# Side-chain edits at a nanobody interface with a DUF3618 protein

The target is a DUF3618 domain-containing protein, possibly a single domain of it. Its binding site combines helical surfaces with adjoining loops, and the binder is a 124-residue nanobody.

Target sequence: MGDSKLNKKGLADLEKNIRQELKKAEAEANKAAGRETTPEAKARVFARVLRSHGVEDVNEAELRRKFSG

Starting nanobody: QVQLVESGGGLVQAGGSLRLSCAASRRTLDTNTAAWFRQAPGKEREFVAKISGSGGSTTYGDSVKGRFTISRDKGKNTVYLQMDSLKPEDTAVYYCAALVAYYIGLDSVPRLYWGQGTQVTVSS

Modelled complex:
């Protein structure tokens, strides 16, 4: 099967759907993190929310640095 | 890496029914957007149906609307395509697809995974 035979509208719709779902997941994750006080707790709950939406490779150490301020 | 395996294809008479299954090597199909596409000889791979990760909303291609139903069996990491009122025009290789987001460097990177396909042949 070649790339020229792939239905591009169907693929674009899938990509749009995942981007919308990721925006919702990130908003929920930020809200959860906002209820915590320490960078470690913020990173932990942020990652937990993303993972519950099926997001892979969430790096808590990187998130902890993001929330350190 | 995600591996998808389709099953349930075969030969069926027009007017008949088949149920396709898609199983994943990871729990991808319990939470992620999944879809079915199909490809008949000499044609482009055509969108058939999708089921969203959140809420489970469904969307169908115009040619299958009302006849096909996509569903998810949460906890079994499996997505189905129920095909009713089959027509010879539905003859194709059916592919399962899944979208997985990776959160790397505070940025989301979507990746599309495909199964190897399962043949559906509808005789008149």
């Amino acid at each position: 099967m070649g790339d020229s035979k792939l239905n591009k509208k169907g693929l674009a719709d899938l990509e749009k759907n995942i981007r919308q779902e990721l925006k919702k997941a990130e908003a929920e994750a930020n809200k959860a993190a906002g209820r915590e006080t320490t960078p470690e707790a913020k990173a932990r709950v942020f990652a937990r929310v993303l993972r519950s939406h099926g997001v892979e490779d969430v790096n808590e150490a990187e998130l902890r640095r993001k929330f350190s301020g | 890496q995600v591996q998808l395996v389709e099953s349930g294809g075969g030969l069926v008479q027009a007017g008949g029914s088949l149920r396709l299954s898609c199983a994943a090597s990871r729990r991808t199909l319990d939470t992620n957007t999944a879809a079915w596409f199909r490809q008949a000889p000499g044609k482009e791979r055509e969108f058939v149906a999708k089921i969203s990760g959140s809420g489970g909303s469904t969307t169908y291609g115009d040619s299958v609307k009302g006849r096909f139903t996509i569903s998810r069996d949460k906890g079994k990491n499996t997505v189905y395509l129920q095909m009713d009122s089959l027509k010879p025009e539905d003859t194709a290789v059916y592919y399962c697809a899944a979208l997985v987001a990776y959160y790397i460097g505070l940025d989301s990177v979507p990746r599309l995974y495909w199964g190897q396909g399962t043949q559906v042949t509808v005789s008149s």

Numbering is sequential along each chain and follows no antibody scheme. All structures and effects described here come from computational prediction, not measurement. Each mutant is made from, and compared with, the best design so far, called the incumbent. Edits always belong to the binder.

## 1. K50T

K50, in CDR2, lies against target L14 and N17. When K50T is applied, predicted binding persists essentially unchanged, and the starting design remains the incumbent. The shorter threonine only grazes L14, which suggests that the lysine's contacts contribute little.

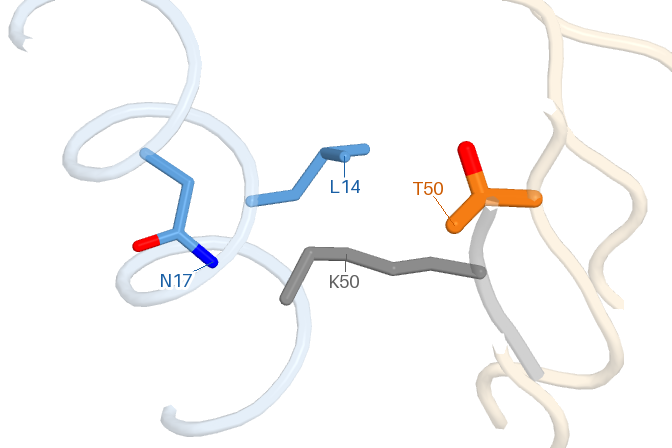
K50T is shown near target L14 and N17, with the old side chain gray, the new one orange and target residues blue. Throughout, dashed lines are the polar contacts of just the one model drawn; the text follows the consensus of the predictions, so the two can differ.

## 2. L99M

L99, in CDR3, packs against target L14 and I18. L99M is a predicted improvement for binding and is carried forward. Methionine keeps these contacts and reaches target E15 too. Its flexible, nonpolar chain may fit this helical face somewhat better in the present design.

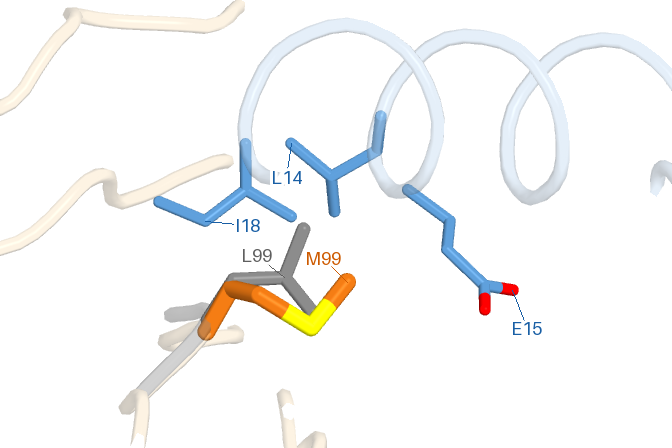
L99M is shown with target L14, E15 and I18.

## 3. T33S and Y103K

T33, in CDR1, hydrogen-bonds to target E21. Y103, in CDR3, rests against target F46, L50, V58 and L63 and pairs backbone to backbone with E56. In the model, this mutant seems to bind far less strongly than the incumbent and is discarded. No reliable complex emerges. Placing a charge among hydrophobic side chains is a likely cause, although T33S may contribute.

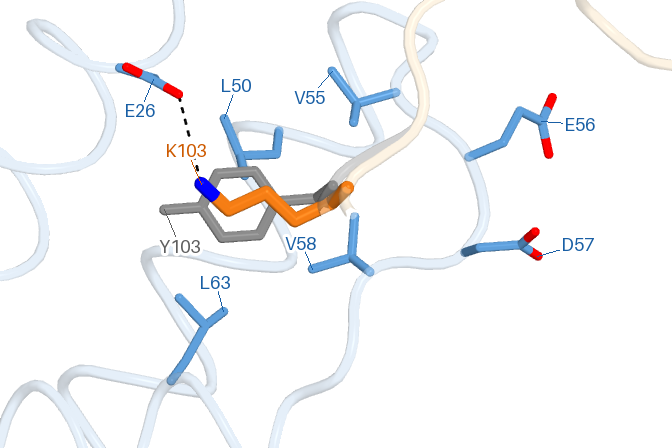
Y103K is shown with target residues including L50, E56, V58 and L63.

## 4. Y102F

Y102, in CDR3, lies against target E56 and D57. With Y102F, predicted binding strengthens, and the mutant becomes the incumbent. The ring keeps the same partners without its hydroxyl. Elsewhere, binder S54 gains a hydrogen bond to target E21 and binder P110 meets target I18, while binder T33 and S108 lose hydrogen bonds to target E21 and E26. These exchanges do not clearly explain the gain.

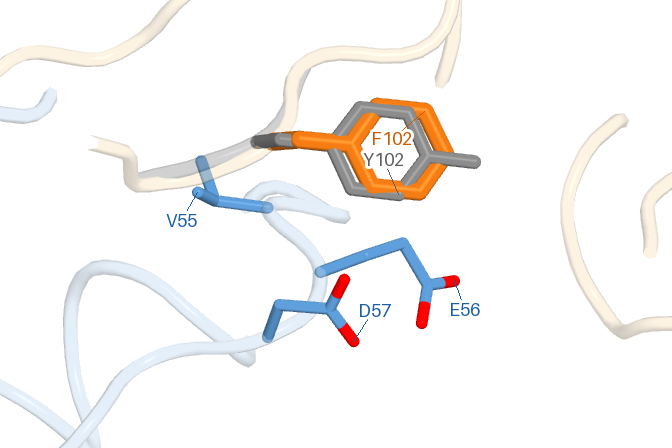
Y102F is shown with target V55, E56 and D57.

## 5. P110Y

P110, in CDR3, contacts target I18, R19 and L22. Introduced into this binder, P110Y is a predicted setback, so proline stays. Tyrosine packs against target E15 and I18 and hydrogen-bonds to R19, but leaves L22, and binder Y103 loses target L63. Despite some new contacts elsewhere, the loop in this design may accommodate the large ring poorly.

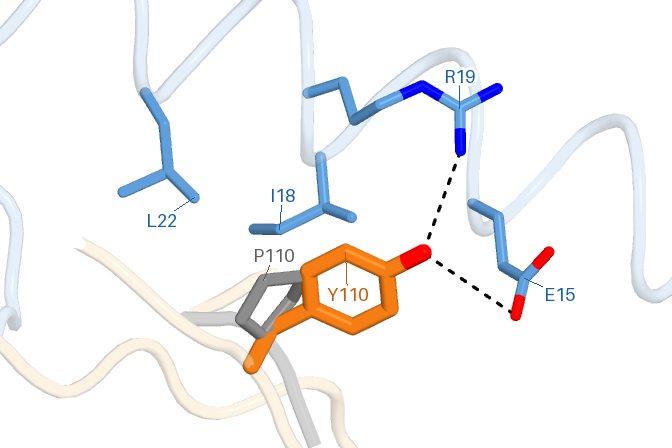
P110Y is shown with target E15, I18, R19 and L22.

## 6. S54D and F102D

S54, in CDR2, hydrogen-bonds to target E21, while F102 covers target E56 and D57. The mutant is expected to bind much less strongly than the incumbent and is dropped. Its placement on the target is uncertain. Both edits bring a carboxylate toward acidic residues, so repulsion is plausible at either position.

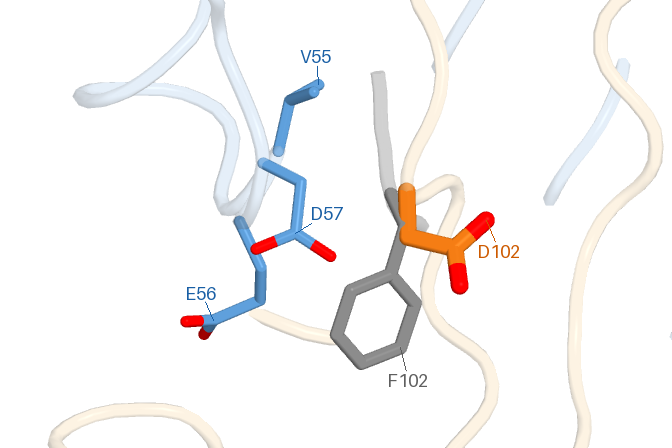
F102D is shown with target V55, E56 and D57.

## 7. A101K

A101, in CDR3, touches target L22 and V55 and shares a backbone hydrogen bond with E56. When A101K is applied, modelled binding weakens, and the incumbent stands. Lysine keeps those contacts and adds packing on target I18 and G54, a salt bridge to E21 and a hydrogen bond to the H53 backbone. Binder T33 replaces binder S54 in bonding to E21. These favorable-looking contacts leave the decline unexplained.

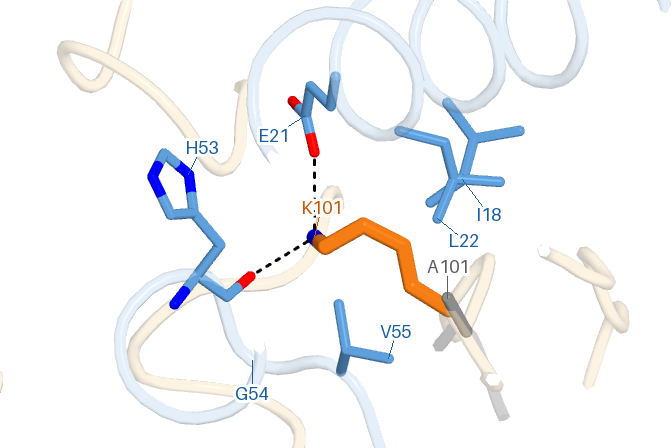
A101K is shown with target I18, E21, L22, H53, G54 and V55.

## 8. T33Q, A35S, A101T and F102I

In CDR1, T33 and A35 touch target L14, and T33 hydrogen-bonds to target N17. A101 and F102 line the target's V55–D57 loop, with A101 also touching L22. Together these edits are a major predicted setback and are not kept. No dependable binding arrangement is found. The β-branched threonine and isoleucine might disturb the backbone pairing with target E56, but no single edit can be blamed.

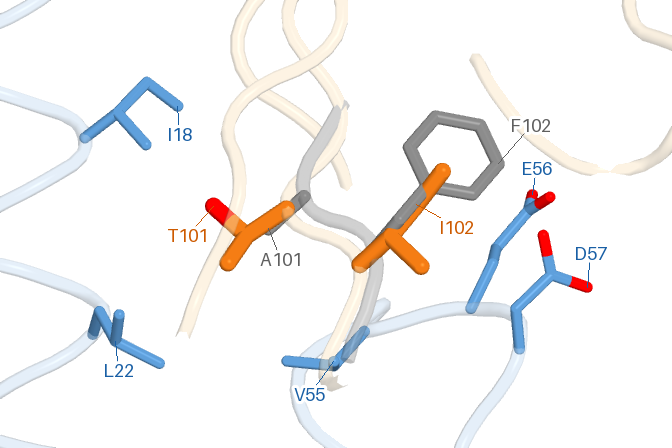
A101T and F102I are shown with target I18, L22, V55, E56 and D57.

## 9. T28V and A101K

T28, in CDR1, has no stable target contact, while A101 touches target L22 and V55 and pairs with the E56 backbone. This mutant is predicted to bind more strongly than the incumbent and replaces it. Valine packs against target E56, lysine repeats its contacts from mutant 7, and binder N32 gains a hydrogen bond to the target G54 backbone. Since only T28V separates this mutant from mutant 7, valine makes the difference when lysine is present, perhaps by settling CDR1 against the target loop.

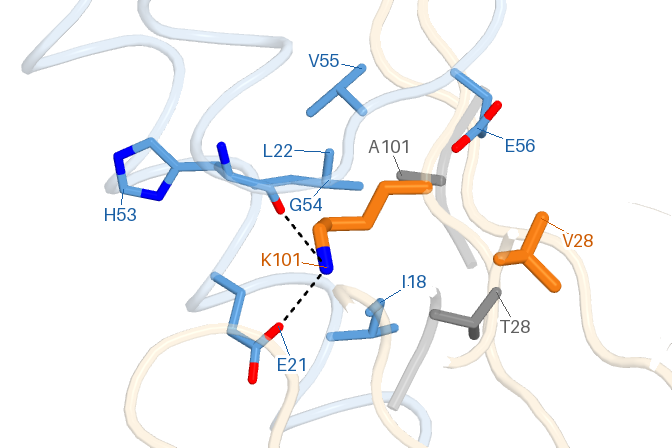
A101K and T28V are shown with target residues including E21, H53, G54 and E56.

## 10. V100N and L106D

In CDR3, V100 brushes target E56, and L106 packs against target E62, L63 and K66. With both edits, computed binding weakens sharply, and neither is retained. The model cannot place the mutant with confidence. Aspartate would remove nonpolar packing and set a negative charge near E62, although V100N could also matter.

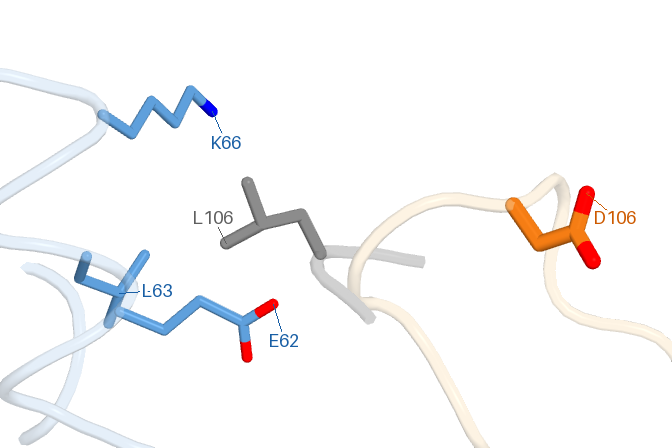
L106D, laid onto the earlier design's pose, is shown with target E62, L63 and K66.

## 11. R26G

R26, in CDR1, forms salt bridges with target E56 and D57. R26G is a setback for predicted binding, so arginine stays. Glycine makes no lasting target contact, and the loss probably reflects the missing positive charge beside this acidic loop.

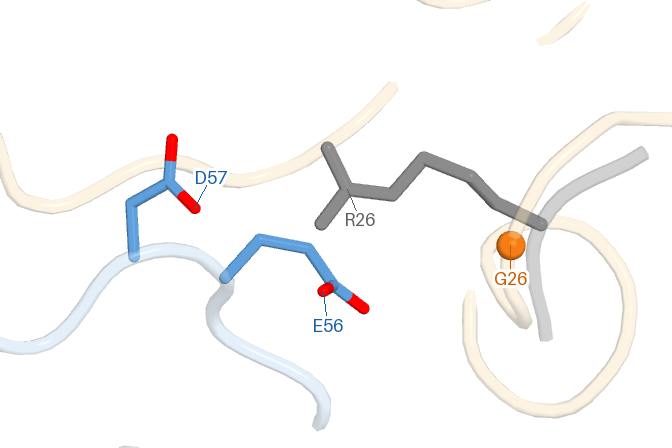
R26G is shown with target E56 and D57.

## 12. T31N and S108G

T31, in CDR1, touches target G54, while S108, in CDR3, contacts target L22 and hydrogen-bonds to E26. The mutant appears in the model to bind more strongly than the incumbent, and both edits are adopted. Each new residue makes only glancing contact. Binder Y103 now packs against target E26, which binder D107 also approaches despite their like charges. Glycine may let CDR3 reseat, but the two edits' effects cannot be separated.

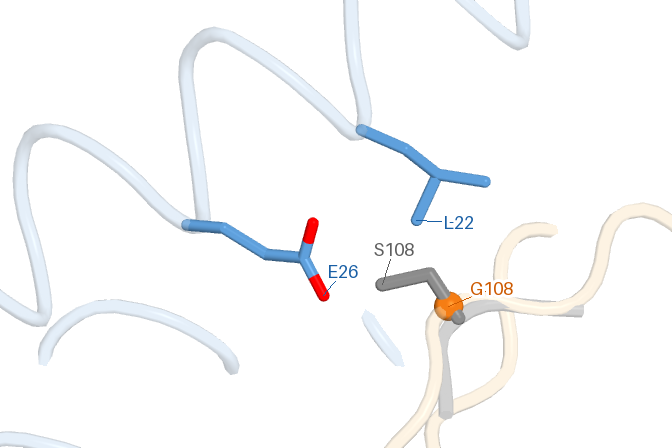
S108G is shown with target L22 and E26.

## 13. N31V, G53T, Y103D and D107G

N31 grazes target H53 and G54, and binder G53, in CDR2, grazes target E21. Y103 packs against target E26, F46, L50 and V58, and D107 lies near E26. When these edits are applied, predicted binding weakens greatly, and the incumbent is kept. No convincing complex results. Aspartate at binder position 103 is a likely culprit, since it brings charge to a largely hydrophobic patch, but the other edits may share responsibility.

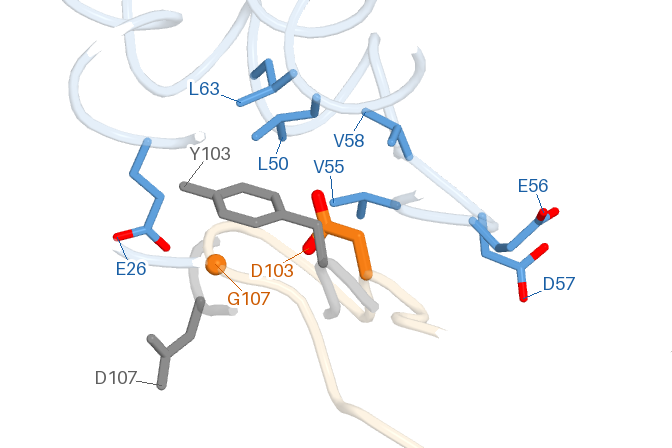
Y103D and D107G are shown with target residues including E26, L50, V58 and L63.

## 14. F102R and Y103S

F102 lies against target E56 and D57, and Y103 covers target E26, F46, L50 and V58. The pair is a large predicted setback and is discarded. Arginine forms a salt bridge with target D57. Serine keeps the backbone bond to target E56 and contact with V58, but loses E26, F46 and L50. The new ion pair apparently cannot compensate for the lost aromatic packing.

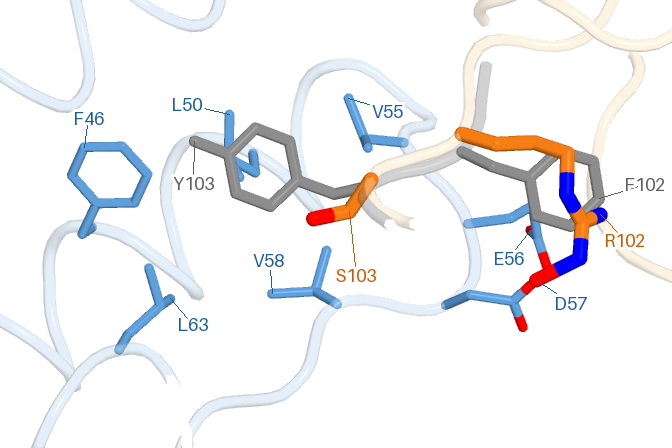
Y103S and F102R are shown with target residues including F46, L50, D57 and V58.

## 15. D107T

D107, in CDR3, sits close to the similarly charged target E26. The D107T mutant is expected to bind about as strongly as the incumbent, which stays. Threonine has no persistent target contact, so any repulsion it relieves is probably minor.

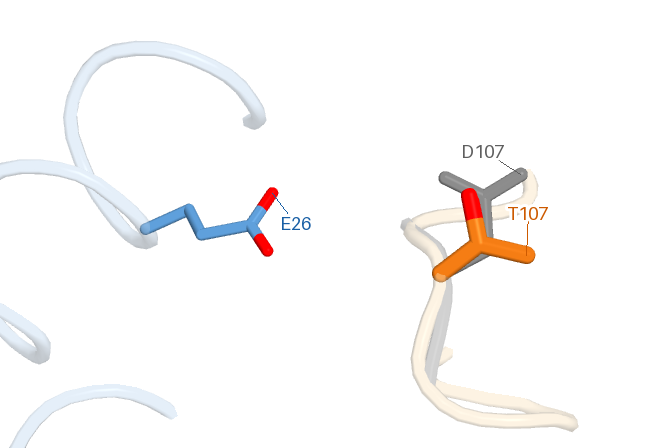
D107T is shown with target E26.

## 16. M99L

M99 packs against target L14, E15 and I18. When M99L restores the original residue, predicted binding is about the same, and the incumbent is retained. Leucine loses E15 but keeps both hydrophobic partners. Methionine's earlier advantage thus seems to depend on the surrounding sequence.

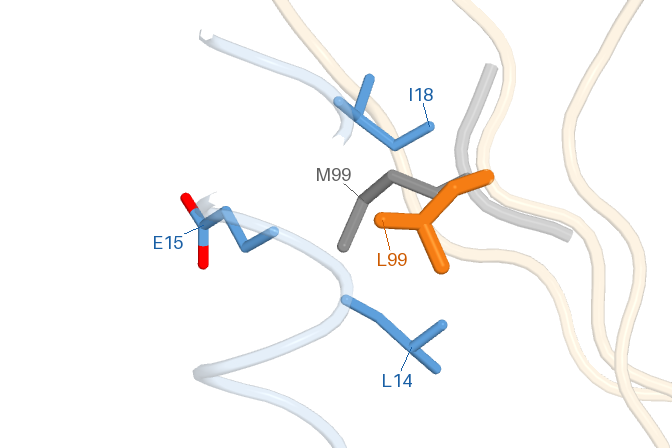
M99L is shown with target L14, E15 and I18.

## 17. M99L, D107T, P110Y and L112V

In CDR3, M99 contacts target L14, E15 and I18, and D107 lies near target E26. P110 packs against target I18, R19 and L22, and L112 skims target L11. Together the edits are a predicted improvement, and all are carried forward.

Leucine keeps methionine's partners, while threonine and valine only brush target E26 and E15, respectively. Tyrosine hydrogen-bonds to target E15 and R19 and, unlike in mutant 5, preserves all of proline's contacts, including L22. The altered loop may now accommodate the ring, but no edit can be credited individually.

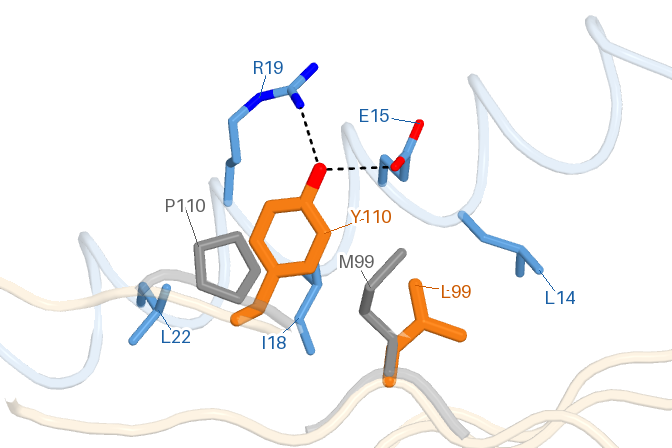
P110Y and M99L are shown with target L14, E15, I18, R19 and L22.

## What the predictions favor

Mutant 17 is the best design overall, with a confidently modelled interface and far better predicted binding than the start. It carries T28V, T31N, A101K, Y102F, D107T, S108G, P110Y and L112V.

Final nanobody: QVQLVESGGGLVQAGGSLRLSCAASRRVLDNNTAAWFRQAPGKEREFVAKISGSGGSTTYGDSVKGRFTISRDKGKNTVYLQMDSLKPEDTAVYYCAALVKFYIGLTGVYRVYWGQGTQVTVSS

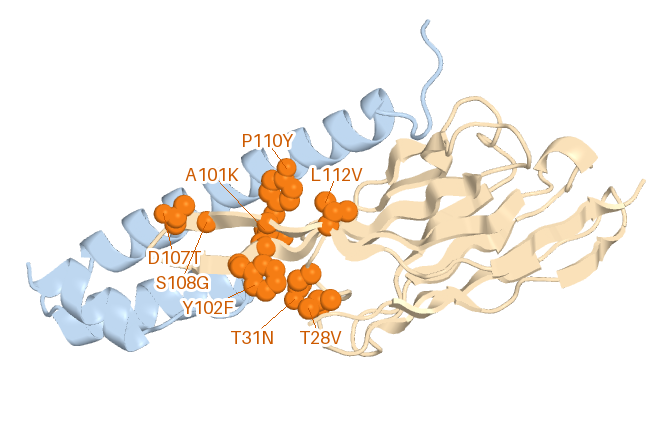
The final complex shows the target in pale blue and the binder in pale orange, with side chains that differ from the start as orange spheres.

At the target's acidic E56–D57 loop, the predictions favor a positive charge at binder position 26, phenylalanine at 102, and backbone pairing through 101 and 103. Lysine at 101 reaches target E21 but is favored only alongside valine at 28.

On the target helices, the favored designs keep tyrosine at binder position 103 against target F46 and L50, and leucine at 106 against target L63. Either leucine or methionine at 99 covers target L14 and I18. Tyrosine at 110 suits the target's E15–L22 face only in the later combination, while binder positions 50 and 107 tolerate threonine.

The predictions argue against removing binder R26, putting charged or small polar residues at 103 or aspartate at 106, and aiming carboxylates at target E21, E56 or D57. Apart from R26, these cautions rest on combined edits and are correspondingly less certain.